The chemical problem at this site is how to cover patches of exposed hydrocarbon while finding partners for the carboxylates and backbone groups between them, which are costly to pull out of water. The target is an acyl carrier protein from Streptomyces, and the binder is a nanobody. All structures and binding changes here come from computation, not from experiment.

Target sequence: MAASETATLLDEERLRIKELVCGILELNAADVTDDSLFQAELGADSLSLLEVQAVLEQEYNVSLEDLELSDMTNLAALYAAVAGARGPAE

Starting nanobody: QVQLQESGGGLVQAGGSLRLSCAASGTILSTYNNGWYRQAPGKEREFVATILKDGSTYYADSVKGRFTISRDNAKNTVYLQMNSLKPEDTAVYYCAVLVREERLTMYWGQGTQVTVSS

Here is the predicted structure of the unmutated complex.
Amino acid sequence: MAASETATLLDEERLRIKELVCGILELNAADVTDDSLFQAELGADSLSLLEVQAVLEQEYNVSLEDLELSDMTNLAALYAAVAGARGPAE
Amino acid sequence: QVQLQESGGGLVQAGGSLRLSCAASGTILSTYNNGWYRQAPGKEREFVATILKDGSTYYADSVKGRFTISRDNAKNTVYLQMNSLKPEDTAVYYCAVLVREERLTMYWGQGTQVTVSS
Repeated sequence: MAASETATLLDEERLRIKELVCGILELNAADVTDDSLFQAELGADSLSLLEVQAVLEQEYNVSLEDLELSDMTNLAALYAAVAGARGPAE
Repeated sequence: QVQLQESGGGLVQAGGSLRLSCAASGTILSTYNNGWYRQAPGKEREFVATILKDGSTYYADSVKGRFTISRDNAKNTVYLQMNSLKPEDTAVYYCAVLVREERLTMYWGQGTQVTVSS
């Protein structure tokens, strides 16, 4: 059983990311699961996902430049991207 | 109907300042997130700044420390104060509001040209 990406973020960190994303995409958090598709199911467009990327980079002081918009599929993908991008760089 | 009207663009020398305004009608800006985007000739439209409904602000790395987004709720207007302008800031600047009715819709203004000469 592999839980590596979700295991590298604390529950409170995942909750904060969810709150930021829902605030940016104008979503009710109760309607969003970790697997909910941002574009197909939740109506996000590519420019709103660019905004999500910029907000996450600033809030967590990480670089997500290598994250393609096509990889920003759902919250689980964003959790993994933030967890994977964390490091000593400032 | 949501309408956004940008103003304040123009020609400015490098190192100068401009203040862009975006007046909104048909929506109340403070109930949604508001943003500024820009598009230079031959480039993709890029994120510049956003102000969330709770007042939190976020910026693209390329403008951080030089640009400030703000909102005057009484005037239903969002601003972009642009300081220390560089030729690389030359672009059409668009105001946007992200509104959820049945689906998430980004409404755009017509754009205002900013040209920074060296």

Numbering runs sequentially along each chain, not by an antibody scheme. At the start, the binder's N33, K53, R100 and L104 gather around the target's E26. Binder Y37 and T50 hydrogen-bond to target E51, while binder Y58 lies against the helix carrying target V55, Q58 and E59.

L52M, in CDR2, leaves predicted binding essentially unchanged. Leucine only grazes the target's I24 and E51, whereas methionine settles against G23 and I24. The closer contact brings no evident benefit, so leucine stays.

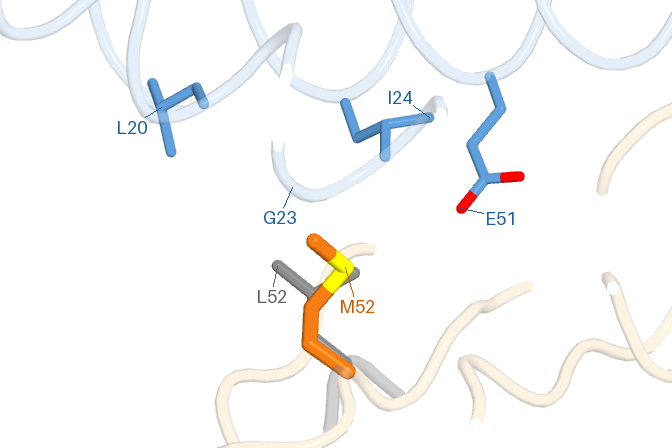
L52M beside target G23, I24 and E51, with the old side chain in gray, the new one in orange and target residues in blue. These views use one predicted model apiece and draw its polar contacts as dashes; a bond that most other predictions lack is treated as absent in the text.

Y58V is computed to be unfavorable. The tyrosine covers target V55, Q58 and E59 and hydrogen-bonds to E59, a reach that valine probably cannot match. The model cannot place this variant reliably, so its contacts are unknown.

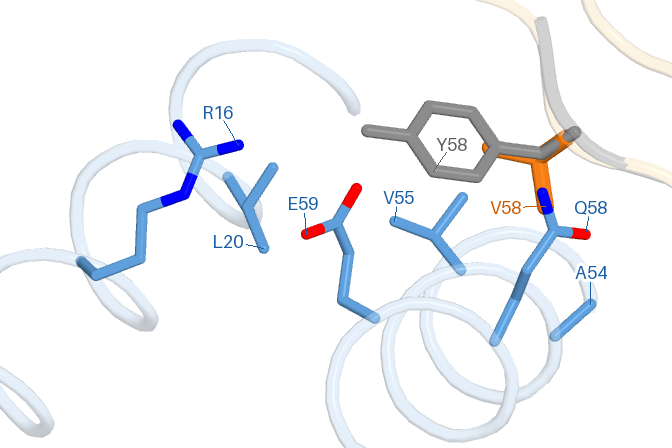
Y58V laid onto the earlier design's pose, near target V55, Q58 and E59.

With Y59N+L98R, predicted binding is greatly improved, and this becomes the best design so far. Binder position 59 keeps its backbone hydrogen bond to target Q58. In CDR3, L98 hardly reaches the target, but R98 forms a salt bridge with target E51, hydrogen-bonds to the I24 backbone and rests on S48. Binder Y32 also gains contact with target E26, though binder N33 loses its bond to target I24. The arginine looks like the main contributor, but neither mutation is tested alone.

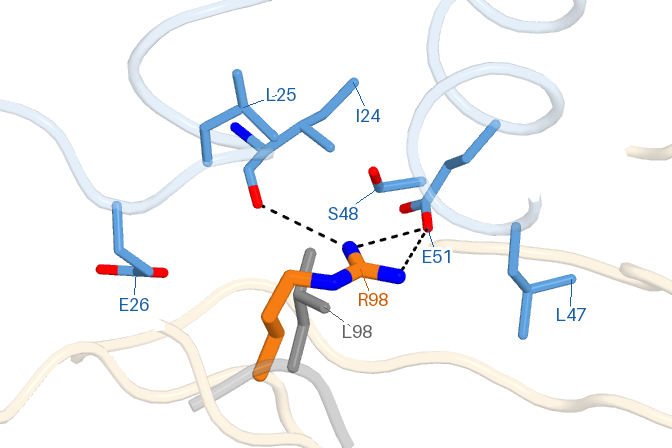
L98R among target I24, S48 and E51.

R100K makes the nanobody much less likely to bind, by the model. R100 hydrogen-bonds to the backbone of target L25, E26 and L42 and lies against E26 and L27, while lysine merely brushes E26. Since the charge is the same, this spot seems to need arginine's broad, flat array of hydrogen-bond donors.

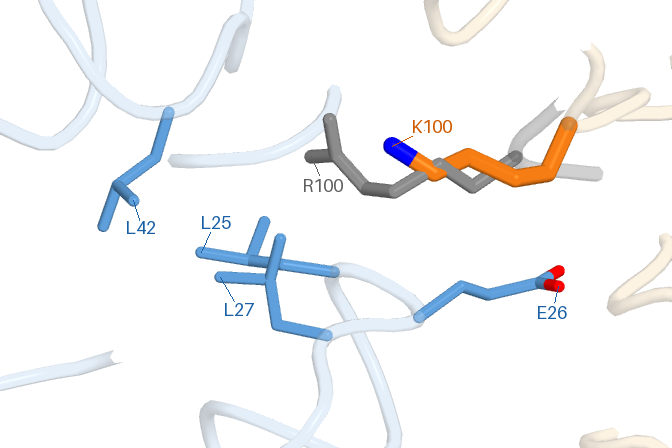
R100K with target L25, E26, L27 and L42.

L104R reduces predicted binding. The CDR3 leucine sits against target L25 and E26, but arginine finds no lasting partner, and binder Y32 and K53 lose their contacts with E26. Positive charge apparently needs a suitable position, even on an acidic target.

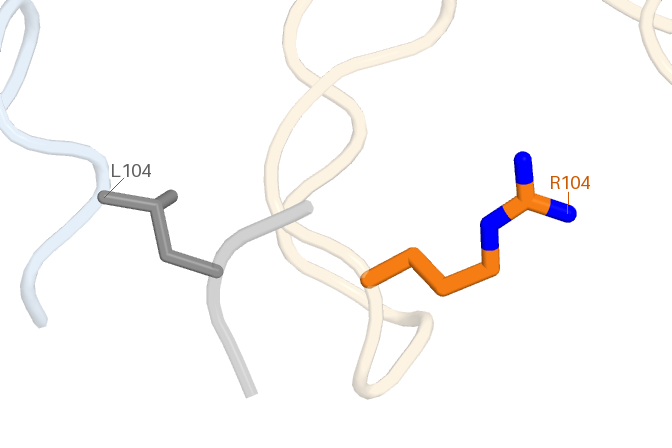
L104R with the old binder laid onto the new pose and no target residue close enough to draw.

L104I comes out as unfavorable in the computation. Isoleucine only skims target L25 and E26, and binder R100 loses its hydrogen bond to the target's L42 backbone. The two side chains are isomers, which suggests that shape matters here beyond hydrophobicity.

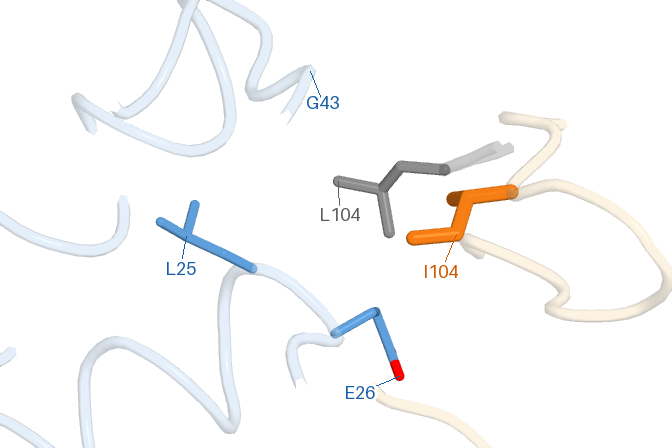
L104I next to target L25, E26 and G43.

Predicted binding is sharply reduced by K53P. The lysine's salt bridge to target E26 disappears, proline makes no stable contact, and binder R100 loses its hold on target L25 and L27. Proline also restricts the backbone, so the cost may lie in distorting CDR2 more than in removing a charge.

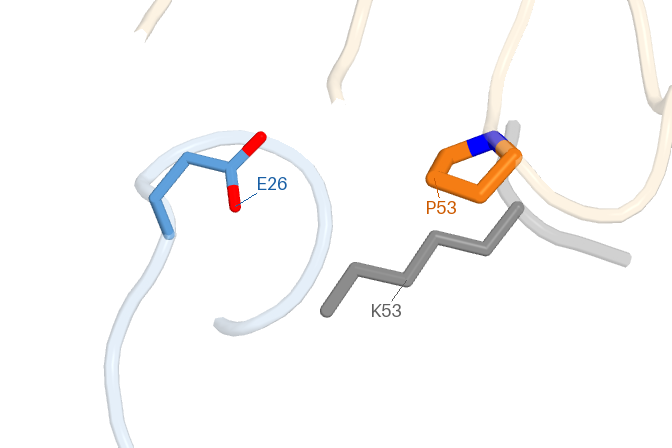
K53P and target E26.

R98K is computed to be roughly neutral. Lysine keeps the salt bridge to target E51 and the hydrogen bond to the I24 backbone, though not the contact with S48. Elsewhere, binder N33 and Y37 gain contacts as T50 and K53 lose theirs. Either long cation seems able to serve here, and R98 is retained.

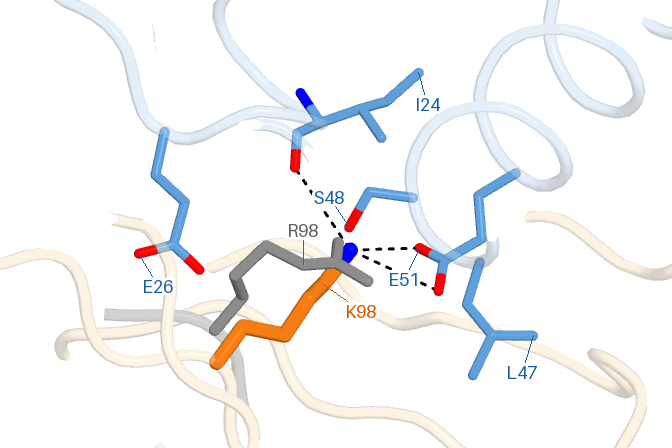
R98K near target I24, S48 and E51.

The model rates N33M+R100G as far less likely to bind. In CDR1, methionine replaces a hydrogen bond to the target's G23 backbone with packing against G23 and I24. Glycine gives up everything R100 does at target L25, E26, L27 and L42, and the binder shifts position. Given R100K, losing arginine is a plausible cause, but the share due to N33M cannot be separated.

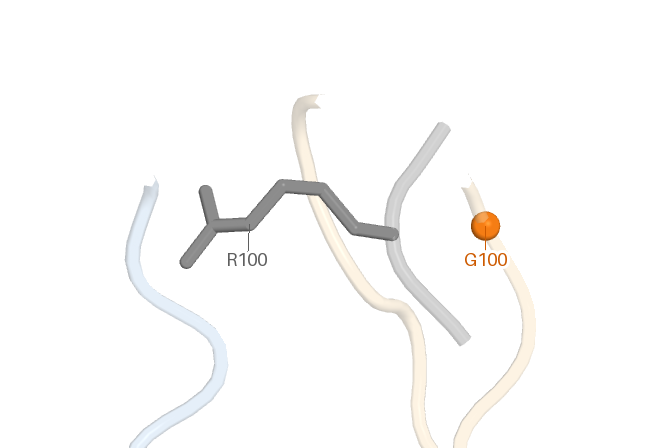
R100G with the old binder superimposed on the new pose, where no target residue is near enough to show.

T50I improves predicted binding and joins Y59N+L98R in the best design so far. Isoleucine gives up threonine's hydrogen bond to target E51 but still leans on that residue. Binder Y37 gains packing against E51, and binder R98 adds a salt bridge to target D45. Perhaps E51 already has enough polar partners in Y37 and R98, making a hydrocarbon neighbor more useful than a hydroxyl.

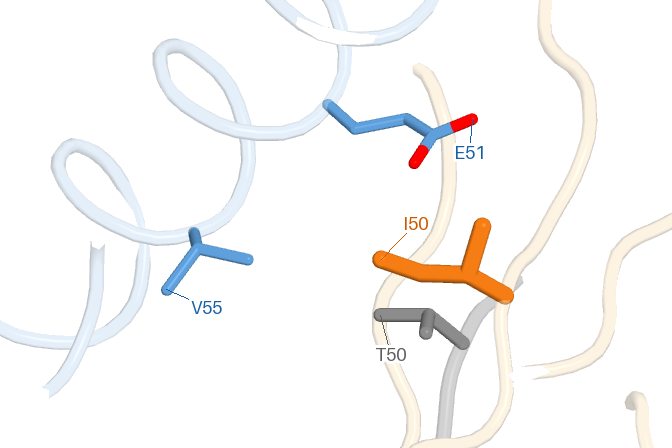
T50I alongside target E51 and V55.

Y58W is computed to be favorable and is carried forward too. Tryptophan keeps contact with target V55 and Q58, drops tyrosine's contacts with E59 and reaches L20. Together with Y58V, this suggests that a broad aromatic face suits the hydrophobic patch. Binder Y32 and N33 gain contacts at target E26 while K53 loses its salt bridge there, so that bridge appears dispensable.

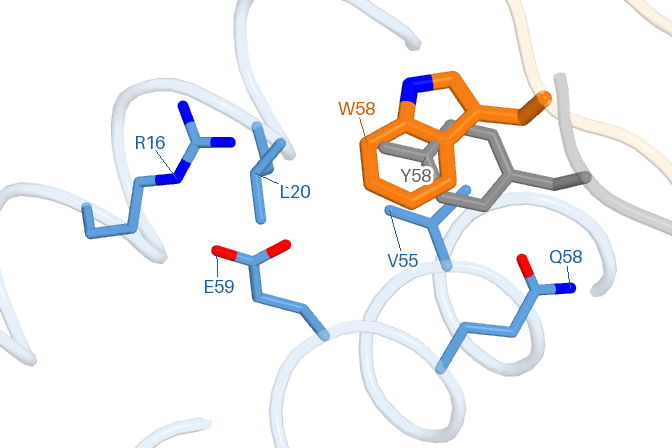
Y58W with target L20, V55, Q58 and E59.

Under R100L, predicted binding is greatly reduced. Leucine cannot replace arginine's hydrogen bonds to the backbone of target L25 and L42, and it keeps no consistent contact at all. Binder R103 and L104 also lose packing against target G43 and L25, respectively, hinting that R100 helps position its neighbors.

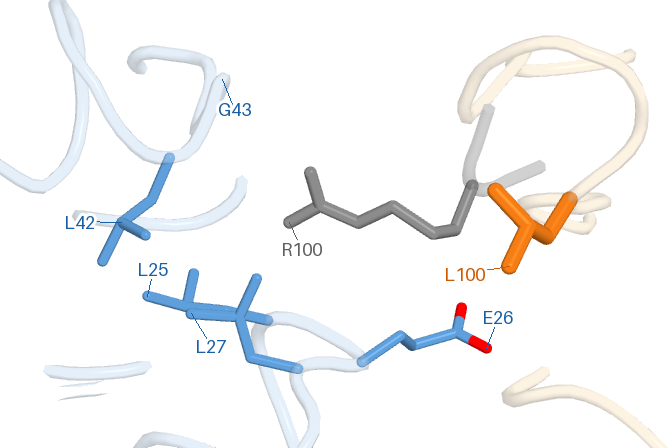
R100L facing target L25, E26, L27 and L42.

L52F is strongly unfavorable in the model. Leucine now rests on target G23, whereas phenylalanine contacts L20 and I24. Binder K53 regains its salt bridge, but N33 loses contacts with target I24 and E26, and binder I50 parts from target E51. The rigid ring may crowd a space that tolerates flexible methionine.

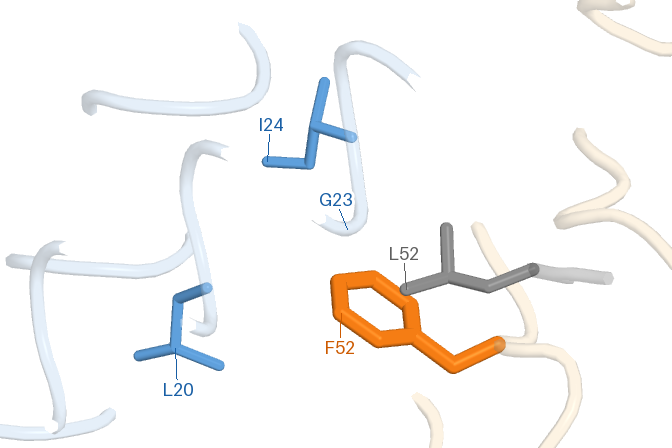
L52F by target L20, G23 and I24.

For L52I, predicted binding is about the same. Isoleucine touches target G23 just as leucine does, and binder W58 picks up a hydrogen bond to target E59 without a clear overall gain. The best design so far keeps L52.

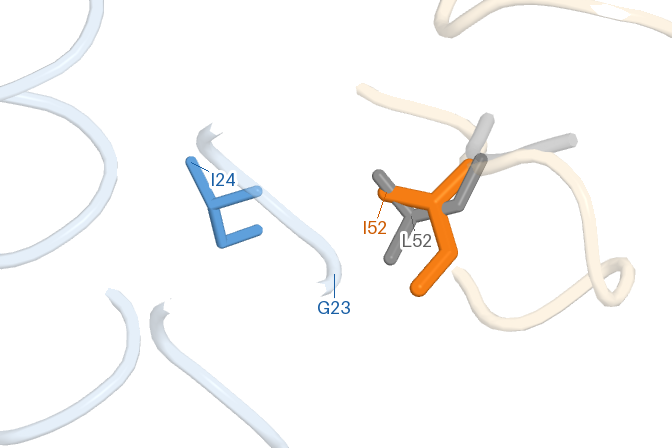
L52I beside target G23 and I24.

L104D leaves the design much less likely to bind, according to the model. At this stage, leucine covers target L25 and E26 and shares a backbone-to-backbone hydrogen bond with G43. Aspartate makes only glancing contact with target G43 and A44, and binder R100 loses its bond to target L25. A short carboxylate probably both removes useful packing and is repelled by the acidic surroundings.

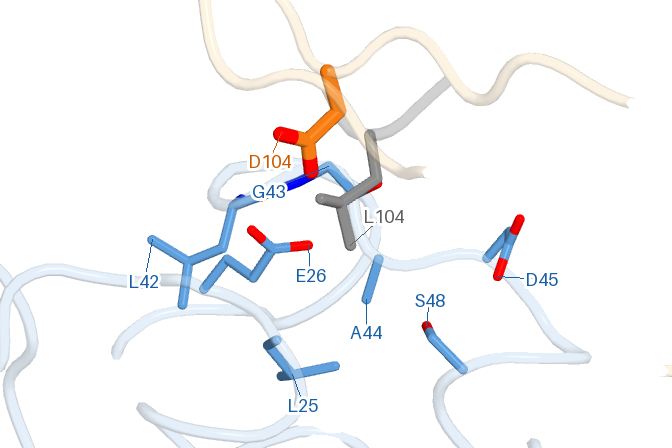
L104D among target L25, E26, G43, A44 and D45.

R98Y is computed to be highly unfavorable. Arginine bridges to target D45 and E51 and lies on S48, and neutral tyrosine cannot form those salt bridges. Lost charge would fit the results for leucine and lysine, but there is no dependable structure of this variant to check.

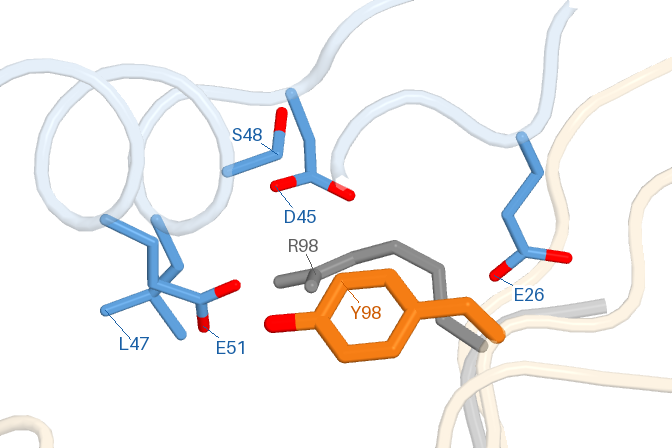
R98Y laid onto the earlier design's pose, near target D45, S48 and E51.

Y32E brings a large reduction in predicted binding. The CDR1 tyrosine lies against target E26, and glutamate puts a negative charge beside that same carboxylate. Repulsion is the likely explanation, and binder N33 also loses its backbone hydrogen bond to E26.

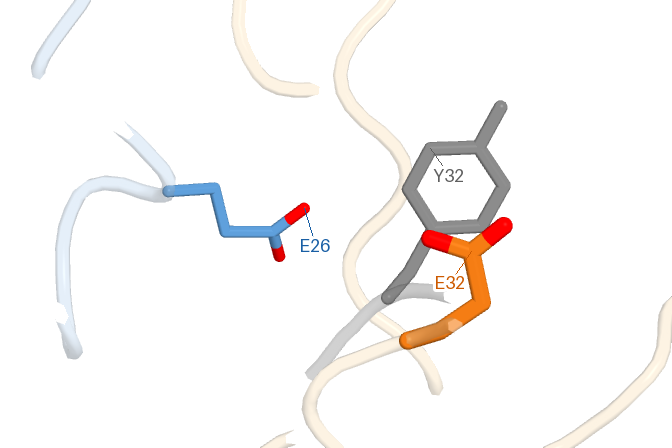
Y32E opposite target E26.

With R100T, the model finds binding far less likely. Threonine still touches target E26 but lacks arginine's contact with L27 and its bonds to the L25 and L42 backbone. Binder R98 also loses its salt bridge to target D45. A short polar side chain apparently cannot span this site.

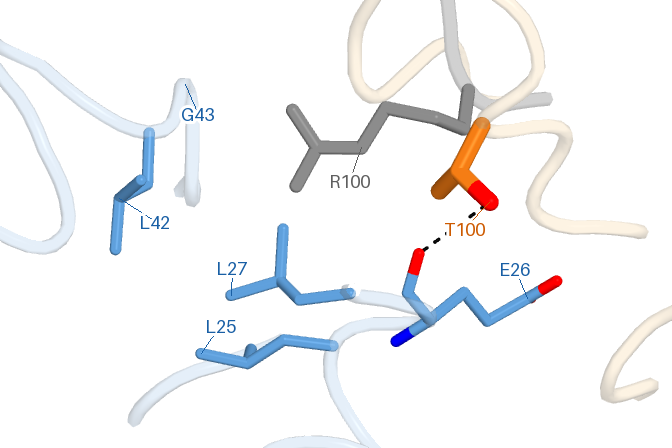
R100T with target L25, E26, L27 and L42.

The best design overall is T50I+Y58W+Y59N+L98R, which has a confidently modelled interface and greatly improved predicted binding relative to the start.

Final sequence: QVQLQESGGGLVQAGGSLRLSCAASGTILSTYNNGWYRQAPGKEREFVAIILKDGSTWNADSVKGRFTISRDNAKNTVYLQMNSLKPEDTAVYYCAVRVREERLTMYWGQGTQVTVSS

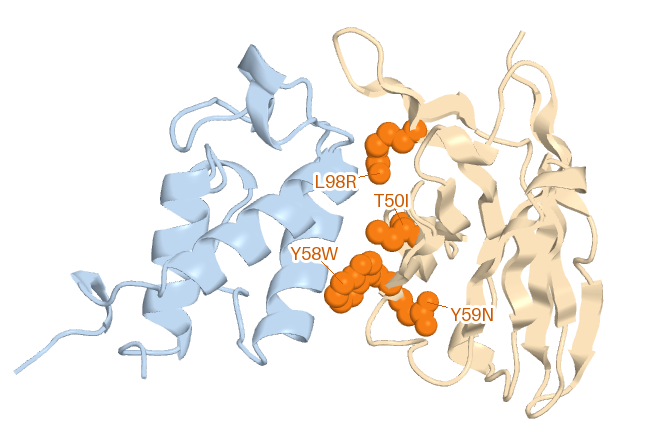
The whole final complex, with the target in pale blue, the binder in pale orange and the side chains of T50I+Y58W+Y59N+L98R as orange spheres.

For this target, the predictions favor precisely placed cations in CDR3. Binder position 100 wants arginine to bond to the target backbone at L25 and L42, and even lysine is a poor substitute. Position 98 wants a long positive side chain facing target E51, with lysine doing about as well as arginine.

Around these, the predictions favor well-fitted packing: leucine at binder position 104 against target L25 and E26, isoleucine at 50 against target E51, and tryptophan at 58 over target L20 and V55. Binder Y32 and N33 flank target E26, while framework Y37, F47 and W108 cover the target's L47, E51 and A54. Binder position 52 accepts leucine, isoleucine or methionine, and 59 makes its contact through the backbone. The changes to avoid, by the model, are acids at 32 or 104, arginine or isoleucine at 104, phenylalanine at 52, proline at 53, valine at 58, tyrosine at 98 and the loss of arginine at 100.